# Nanobody edits against HPr-like protein Crh

The target is HPr-like protein Crh.

Target sequence: MVQQKVEVRLKTGLQARPAALFVQEANRFTSDVFLEKDGKKVNAKSIMGLMSLAVSTGTEVTLIAQGEDEQEALEKLAAYVQEEV

Starting nanobody, numbered sequentially along the chain: EVQLVESGGGVVQPGGSLRLSCAASGFTISELWNYWYRQAAGIERELIASINNDGKIEYVDSVKGRFTISRDNSENTMYLQMNSLRAEDTGLYYCASADVSDFSLSDDGEYWGQGTLVTVSS

Structure prediction before any mutation:
């Protein structure tokens, strides 16, 4: 299991299209992926779970990956949410 | 021109049913991620149902077993079948679509309808 605290820098946070792109990328890995904010932990491979966190730009979240490709999943997804656009 | 147009809203008694439609133009609805959101007065918009471009369907717990999302590719239209309606289901219902074929984080590729009103009252 690996984890990293990241600041979400996506302009609109994790909404509609940015959230779909994140979930799509997360589903390319075999590892379990979770996102945690303020003690609430959700399945990052679920669009409904992800949307329930209401992540806005500037929010700090913990990205968690556990599985065979956990390090690659963490690195790719952490880079994704910290990208300013 | 890309457009999403909701229809099928109305007034219904508790326990009743409605079917919402979301007609898409300017893109093929099955190629995008598709959503139903609702917004009650004074509350932020809530995602309630989704179907992605691979056909994976998810629902928020409060509508599971009562609402069914579907699409008809020949009509380029998404549907929300709403059964066993409750007063708390009252609100403005929006459809939305997200194009994820391009991994670009530009604002292009996100589309919203104008909404259709559902009122559940006795």
């Amino acid at each position: 299991m690996v984890q990293q605290k990241v600041e979400v820098r996506l302009k609109t946070g994790l909404q509609a299209r940015p959230a779909a792109l994140f979930v799509q990328e997360a589903n390319r890995f075999t590892s379990d992926v979770f996102l945690e904010k303020d003690g609430k932990k959700v399945n990052a491979k679920s669009i409904m779970g992800l949307m329930s966190l209401a992540v806005s730009t500037g929010t700090e979240v913990t990205l968690i990956a556990q599985g065979e490709d956990e390090q690659e999943a963490l690195e790719k997804l952490a880079a994704y949410v910290q990208e300013e656009v | 021109e890309v457009q999403l147009v909701e229809s099928g809203g109305g007034v219904v008694q508790p326990g009743g049913s409605l079917r919402l439609s979301c007609a898409a133009s300017g893109f093929t609805i099955s190629e995008l991620w598709n959503y139903w959101y609702r917004q009650a007065a004074g509350i932020e918009r809530e995602l309630i149902a989704s179907i992605n471009n691979d056909g994976k369907i998810e629902y928020v717990d409060s509508v599971k077993g009562r609402f069914t999302i579907s699409r008809d590719n020949s009509e380029n239209t998404m549907y929300l079948q709403m059964n066993s309606l409750r007063a708390e289901d009252t609100g403005l219902y929006y459809c939305a679509s997200a194009d994820v074929s391009d991994f670009s984080l530009s604002d292009d590729g996100e589309y919203w309808g104008q909404g259709t009103l559902v009122t559940v009252s006795s």

All structures and outcomes here are computed predictions, and none has been checked by experiment.

## CDR2 and CDR3 at the target surface

True or false: the Ser50Ala, Asp108Thr mutant is predicted to outperform its parent, the starting nanobody. False, the two are expected to tie. In CDR2, residue 50 only grazes target Ile47 and Met48, with or without its hydroxyl. In CDR3, residue 108 hydrogen-bonds to target Arg17 through its backbone, which threonine does as well as aspartate. Neither edit is kept.

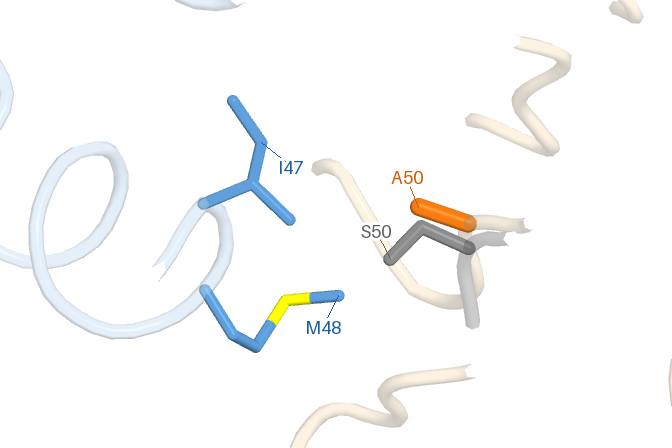
Ser50Ala beside target Ile47 and Met48, with the old side chain gray, the new one orange and target residues blue. Throughout, dashed lines are the polar contacts of just the one model drawn; only those that persist from model to model count as bonds in the text.

True or false: Leu105Ile would cost the nanobody some predicted binding. False, modelled binding is retained. Both isomers rest against target Leu10, Tyr80, Glu83 and Val85, so this largely nonpolar patch seems indifferent to where the CDR3 side chain branches. The parent keeps leucine.

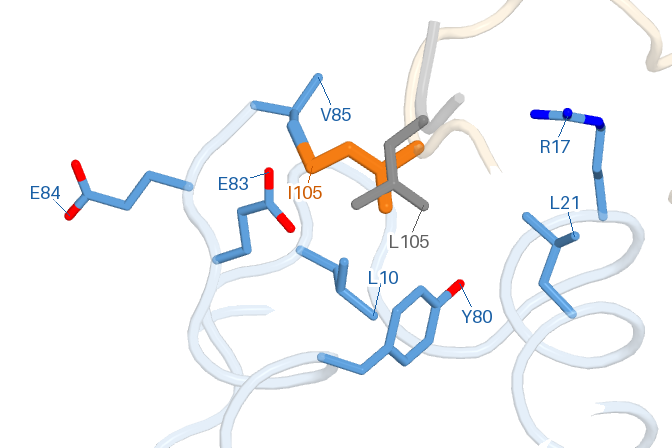
Leu105Ile among target Leu10, Leu21, Tyr80, Glu83 and Val85.

What is the expected binding outcome of Ser104Gln in CDR3? It is likely comparable to the parent's. Residue 104 keeps its backbone hydrogen bond to target Arg17. Binder Asp107 gains such a bond while Ser106 and Asp108 lose theirs, and binder Val60 leaves target Met48. The loop apparently has more than one way to hold the arginine. The edit is dropped.

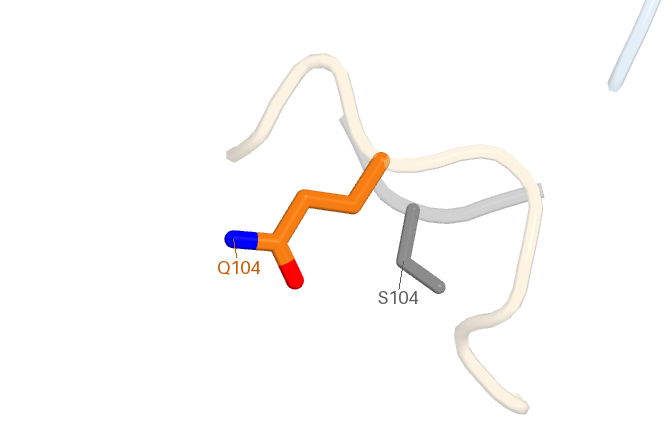
Ser104Gln, with no target residue near enough to be drawn.

How does the Glu58Leu mutant fare against the target compared with the parent? It is predicted to fare far worse. In CDR2, Glu58 hydrogen-bonds to target Ser46 and the backbone of Ile47, and lies against both of them and Met48. The mutant cannot be placed reliably on the target, so its contacts are unknown. A leucine side chain cannot accept hydrogen bonds, which is the likely cause. Glu58 stays.

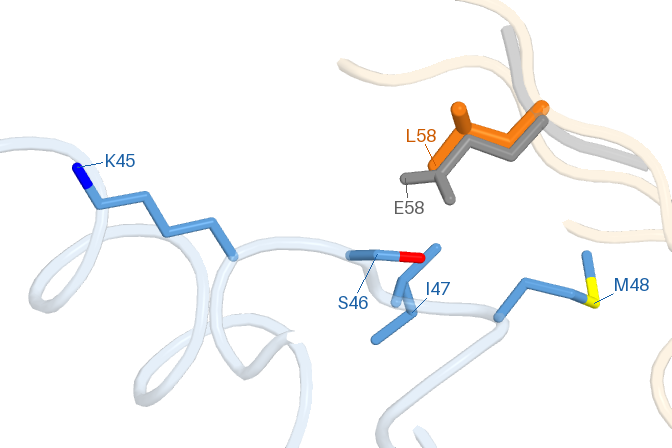
Glu58Leu, overlaid on the parent's pose, near target Lys45, Ser46, Ile47 and Met48.

## Around target Arg17 and Met48

What impact do Asp54Lys and Asp107Gly together have on binding strength? Predicted strength increases. Residue 54 in CDR2 has no lasting target contact before or after. In CDR3, Asp107 has none either, but Gly107 makes a backbone hydrogen bond to target Arg17, while those from binder Ser106 and Asp108 disappear. Glycine's flexibility may help the loop settle around the arginine, but the pair also changes the binder's charge, and neither edit can be credited alone. This mutant becomes the parent.

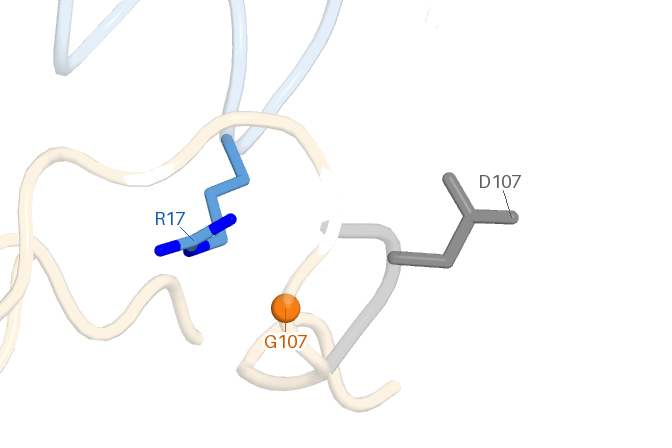
Asp107Gly beside target Arg17, with the earlier binder overlaid on the mutant's pose.

With Gly109Trp, is binding tightened or loosened? It is loosened, by the look of the prediction. Gly109 in CDR3 only brushes target Arg17, whereas tryptophan lies against it, and binder Leu105 loses contact with target Leu10. A bulky residue in place of glycine may strain the loop by more than the added contact repays. Glycine stays.

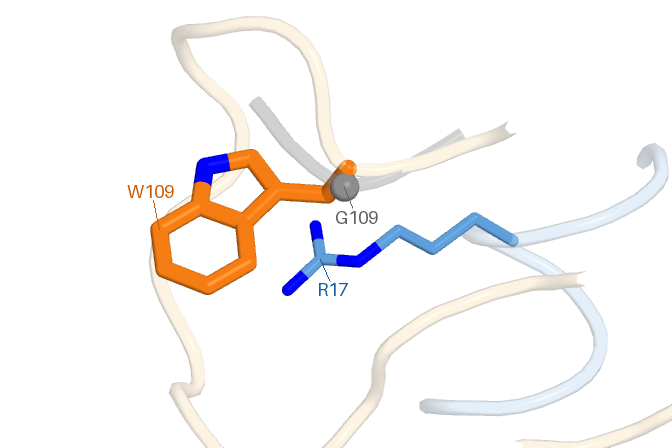
Gly109Trp beside target Arg17.

True or false: the Tyr59Phe mutant is predicted to bind better than the parent. False, they are expected to tie. Either ring at this CDR2 position only skims target Met48, so the hydroxyl seems to add little. The parent is unchanged.

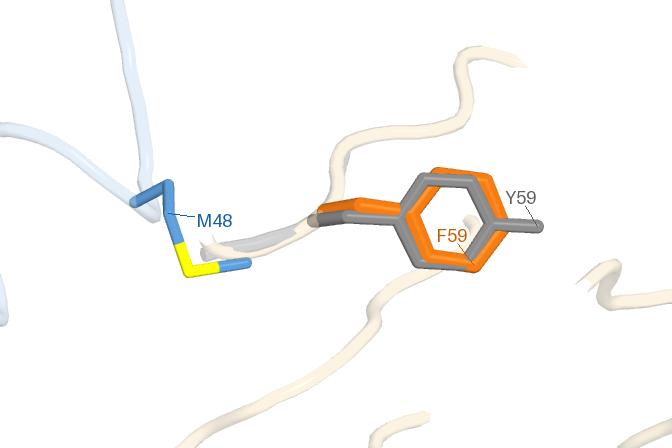
Tyr59Phe beside target Met48.

True or false: Ala98Val would cost the nanobody some predicted binding. False, it is computed to gain binding. Ala98 in CDR3 sits against target Arg17, and valine's extra methyl groups extend the contact to Ala16. Elsewhere, binder Phe103 reaches target Lys76, while binder Asp102 loses its backbone bond to Arg17 and binder Leu105 leaves target Leu10. Valine plausibly fills a small gap at the start of the target helix. The edit is carried forward.

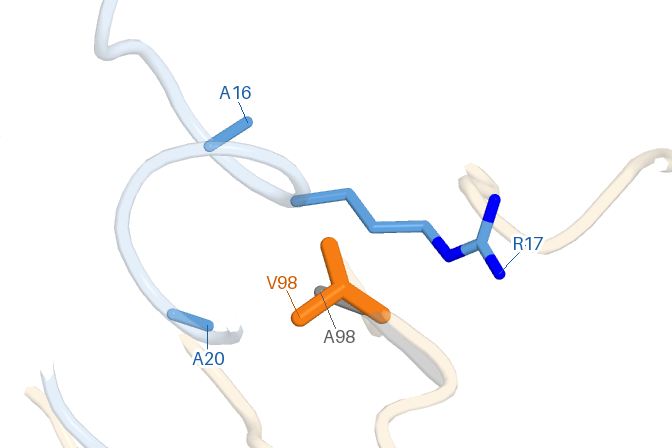
Ala98Val with target Ala16, Arg17 and Ala20.

What binding outcome is expected of Ser106His? It is likely comparable to the parent's. This CDR3 serine now has only a glancing contact with target Arg17, and histidine finds no stable partner, so little is lost or gained. The edit is not kept.

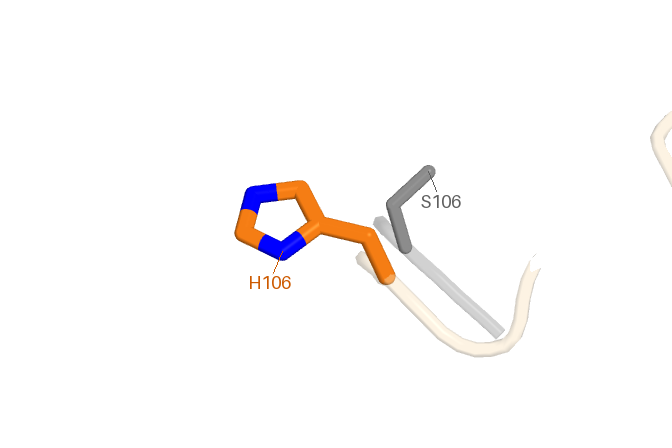
Ser106His, with no target residue close enough to show.

How does Glu58Leu fare when made in the current parent? It is predicted to fare far worse. Leucine still contacts target Met48, but loses the hydrogen bonds and close contacts with Ser46 and Ile47. CDR3 contacts also shift in both directions. Nonpolar contact with the methionine seems a poor substitute for a carboxylate that satisfies the target's hydrogen-bond donors. Glu58 stays.

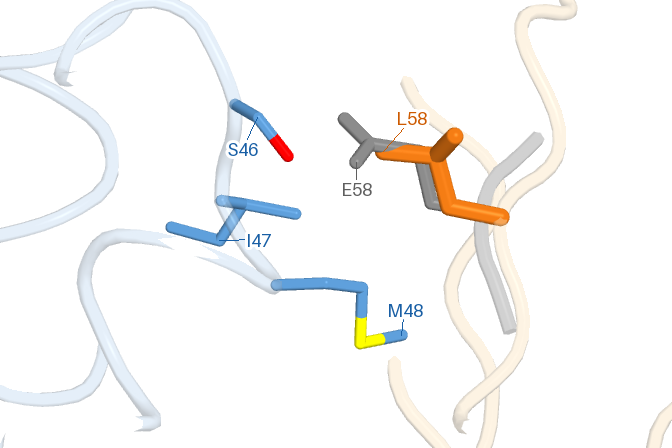
Glu58Leu with target Ser46, Ile47 and Met48.

What do Tyr35Ala and Asp108Asn together do to binding strength? Predicted strength decreases. Tyr35 in CDR1 hydrogen-bonds to the backbone of target Ala16 and lies against Ala16 and Ile47, while alanine makes no lasting contact. Binder Trp33 also loses target Val23, though framework Leu47 gains target Ile47. Residue 108 only grazes target Arg17 in either form, so the missing tyrosine is the likelier cause, although it is not tested alone. Both edits are dropped.

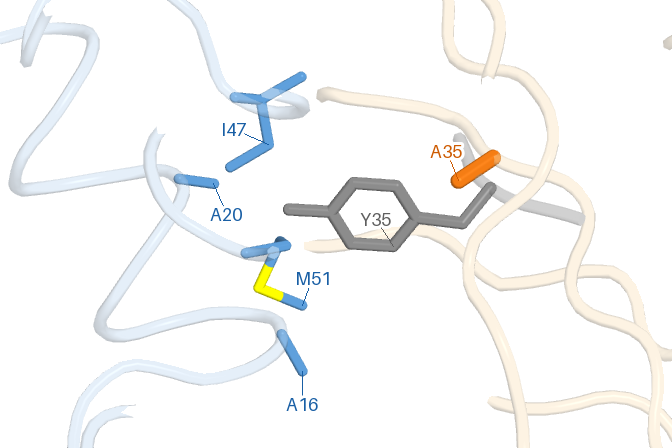
Tyr35Ala with target Ala16, Ala20, Ile47 and Met51.

## The target's helical face and the CDR2 rim

With Ser104Ile and Leu105Trp in CDR3, is binding tightened or loosened? In the prediction, it is loosened. Residue 104 keeps its backbone bond to target Arg17. Tryptophan retains leucine's contacts with target Pro18, Leu21, Tyr80 and Val85, and adds Leu10. However, binder Phe103 loses target Glu25 and Lys76, and binder Glu58 no longer fits closely against target Ile47. The added bulk may displace neighbouring contacts, but either edit could be responsible. Neither is kept.

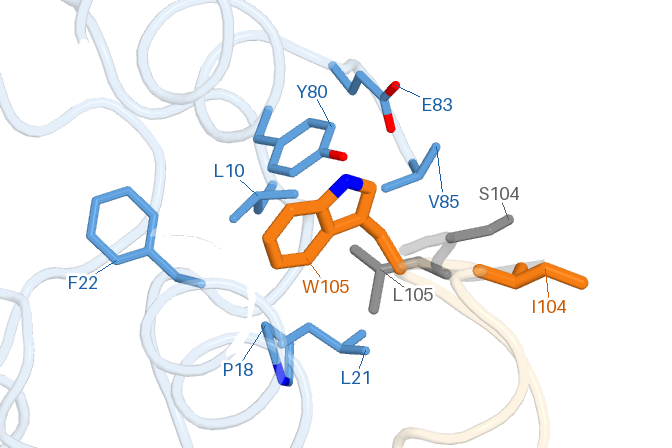
Ser104Ile and Leu105Trp near target Leu10, Pro18, Leu21, Tyr80 and Val85.

True or false: the Tyr59Leu mutant is predicted to outbind the parent. False, a tie is expected. Leucine, like tyrosine and phenylalanine, only brushes target Met48, suggesting that the interface needs no aromatic ring here. The parent keeps tyrosine.

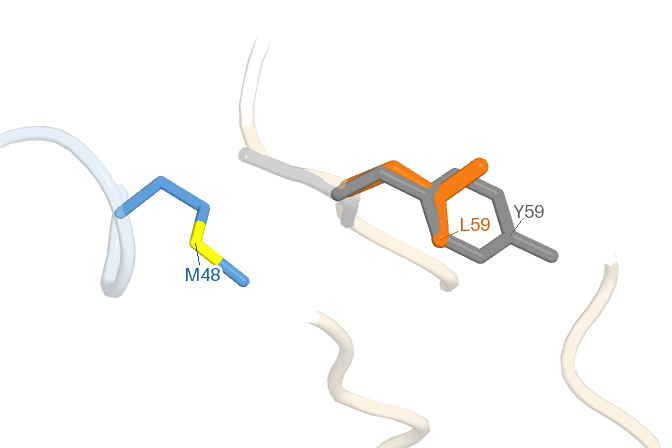
Tyr59Leu beside target Met48.

True or false: Phe103His with Glu110Asp would cost some predicted binding. True, and the computed loss is large. Phe103 nestles against target Leu21, Glu25, Lys76 and Tyr80, whereas the smaller, more polar histidine only skims Leu21, Gln24 and Tyr80. Asp110 still touches target Arg17 but lacks glutamate's hydrogen bond to its backbone, probably because it is a carbon shorter. Both CDR3 edits remove contacts, so their shares of the loss are unknown. Both are dropped.

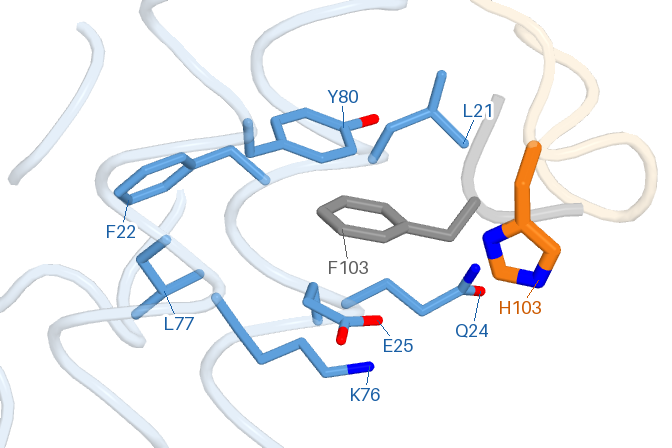
Phe103His among target Leu21, Gln24, Glu25, Lys76 and Tyr80.

What is the expected binding outcome of Asn53Thr? It is likely improved relative to the parent. Both side chains at this CDR2 position make only slight contact with target Gln24, and the one other change is that binder Glu58 loses contact with target Met48. The contacts do not explain the gain. This mutant becomes the parent.

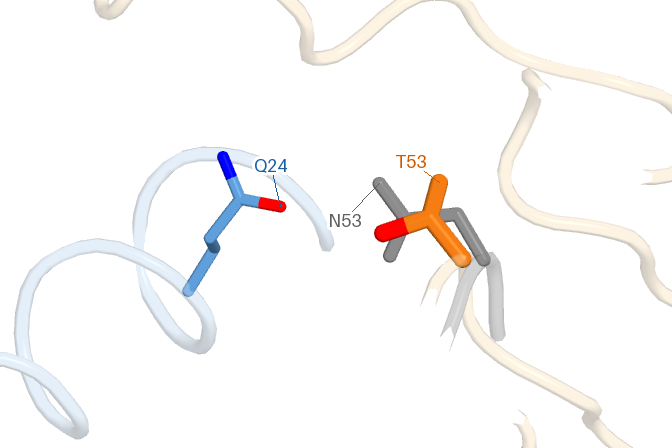
Asn53Thr beside target Gln24.

How does the Val100Ala, Ser104Asp mutant fare compared with the parent? It is predicted to fare worse. In CDR3, Ala100 keeps valine's contacts with target Ala20 and Leu21 and its backbone bond to Gln24, but no longer rests against Gln24. Asp104 keeps the backbone bond to target Arg17 without adding a salt bridge. New hydrogen bonds from binder Trp33 to Gln24 and from the binder's Leu105 backbone to Arg17 do not compensate. A looser fit at position 100 is a plausible cause, though the new charge may also matter. Neither edit is kept.

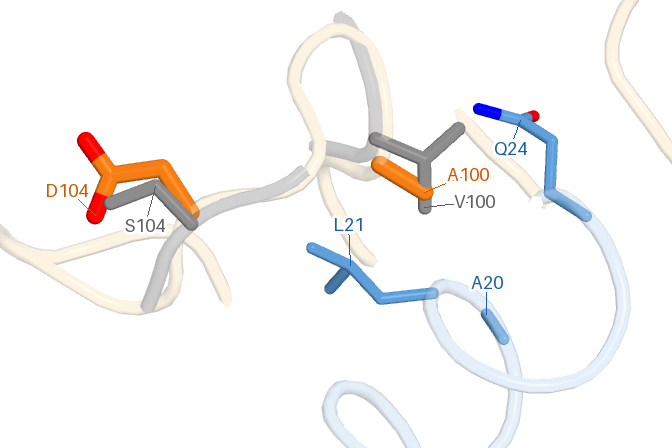
Val100Ala and Ser104Asp with target Ala20, Leu21 and Gln24.

What impact does Phe103Lys have on binding strength? Modelled strength decreases. Lysine forms a salt bridge with target Glu25, but lies near the like charge of target Arg28 and gives up the ring's fit against Leu21, Glu25, Lys76 and Tyr80. Binder Leu105 also shifts from target Arg17 and Leu21 to Leu10 and Glu83. The ion pair seems worth less than the nonpolar contact it replaces. Phe103 stays.

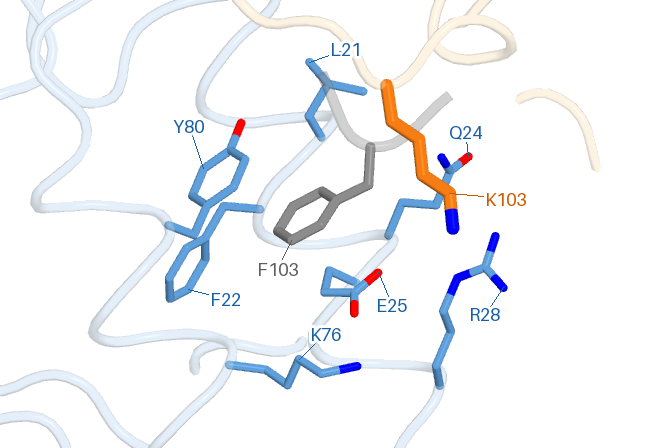
Phe103Lys among target Leu21, Glu25, Arg28, Lys76 and Tyr80.

With Val100Phe and Phe103Leu, is binding tightened or loosened? It is predicted to be greatly loosened. In the parent, both residues lean on target Leu21 and its helix. The mutant has no reliable modelled position, so its contacts cannot be read. Phenylalanine may crowd the helix at position 100, or leucine may underfill the site at 103, but neither is tested alone. Both edits are dropped.

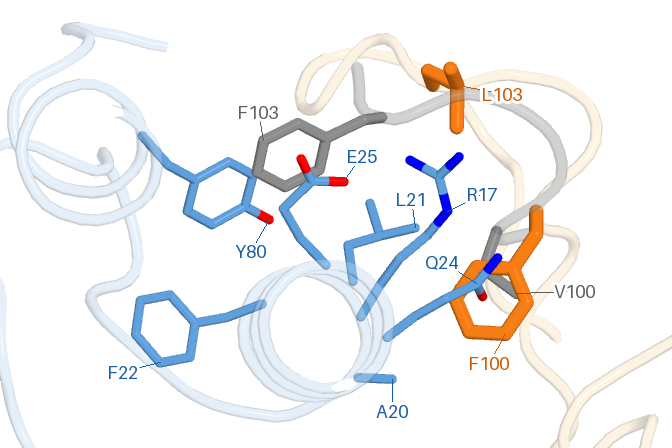
Val100Phe and Phe103Leu with target Ala20, Leu21, Gln24, Glu25 and Tyr80.

## The whole interface

The best design carries Asn53Thr, Asp54Lys, Ala98Val and Asp107Gly. Its interface is modelled with confidence, and it is predicted to bind far better than the starting nanobody.

Final sequence: EVQLVESGGGVVQPGGSLRLSCAASGFTISELWNYWYRQAAGIERELIASINTKGKIEYVDSVKGRFTISRDNSENTMYLQMNSLRAEDTGLYYCASVDVSDFSLSGDGEYWGQGTLVTVSS

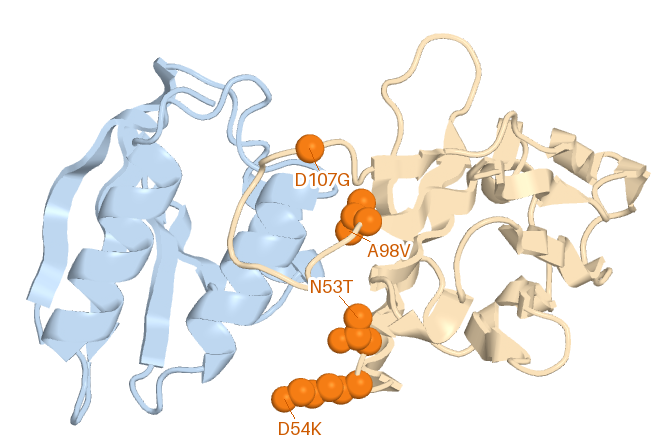
The final complex, with the target pale blue, the binder pale orange and side chains that differ from the start as orange spheres.

The predictions favor a binder that surrounds target Arg17 with backbone hydrogen bonds, here from binder residues 99, 104 and 107. They favor valine over alanine at 98, and glycine at 107 paired with lysine at 54. Threonine at 53 is also preferred, for reasons the contacts leave open.

Among the binder's polar side chains, Glu58 has the clearest support, bonding to target Ser46 and the Ile47 backbone. Binder Tyr35 and Glu110 also bond to the target backbone and look worth keeping, though their evidence comes from paired edits. Over the helical face around target Leu21 and Tyr80, the predictions favor well-fitted nonpolar side chains: valine at 100, phenylalanine at 103, and leucine or isoleucine at 105.

Binder positions 50, 59 and 106 tolerate the edits tried without benefit. The predictions argue against leucine at 58, lysine at 103, tryptophan at 109, and paired edits that bring a bulky ring to 100 or 105, even where a new contact appears.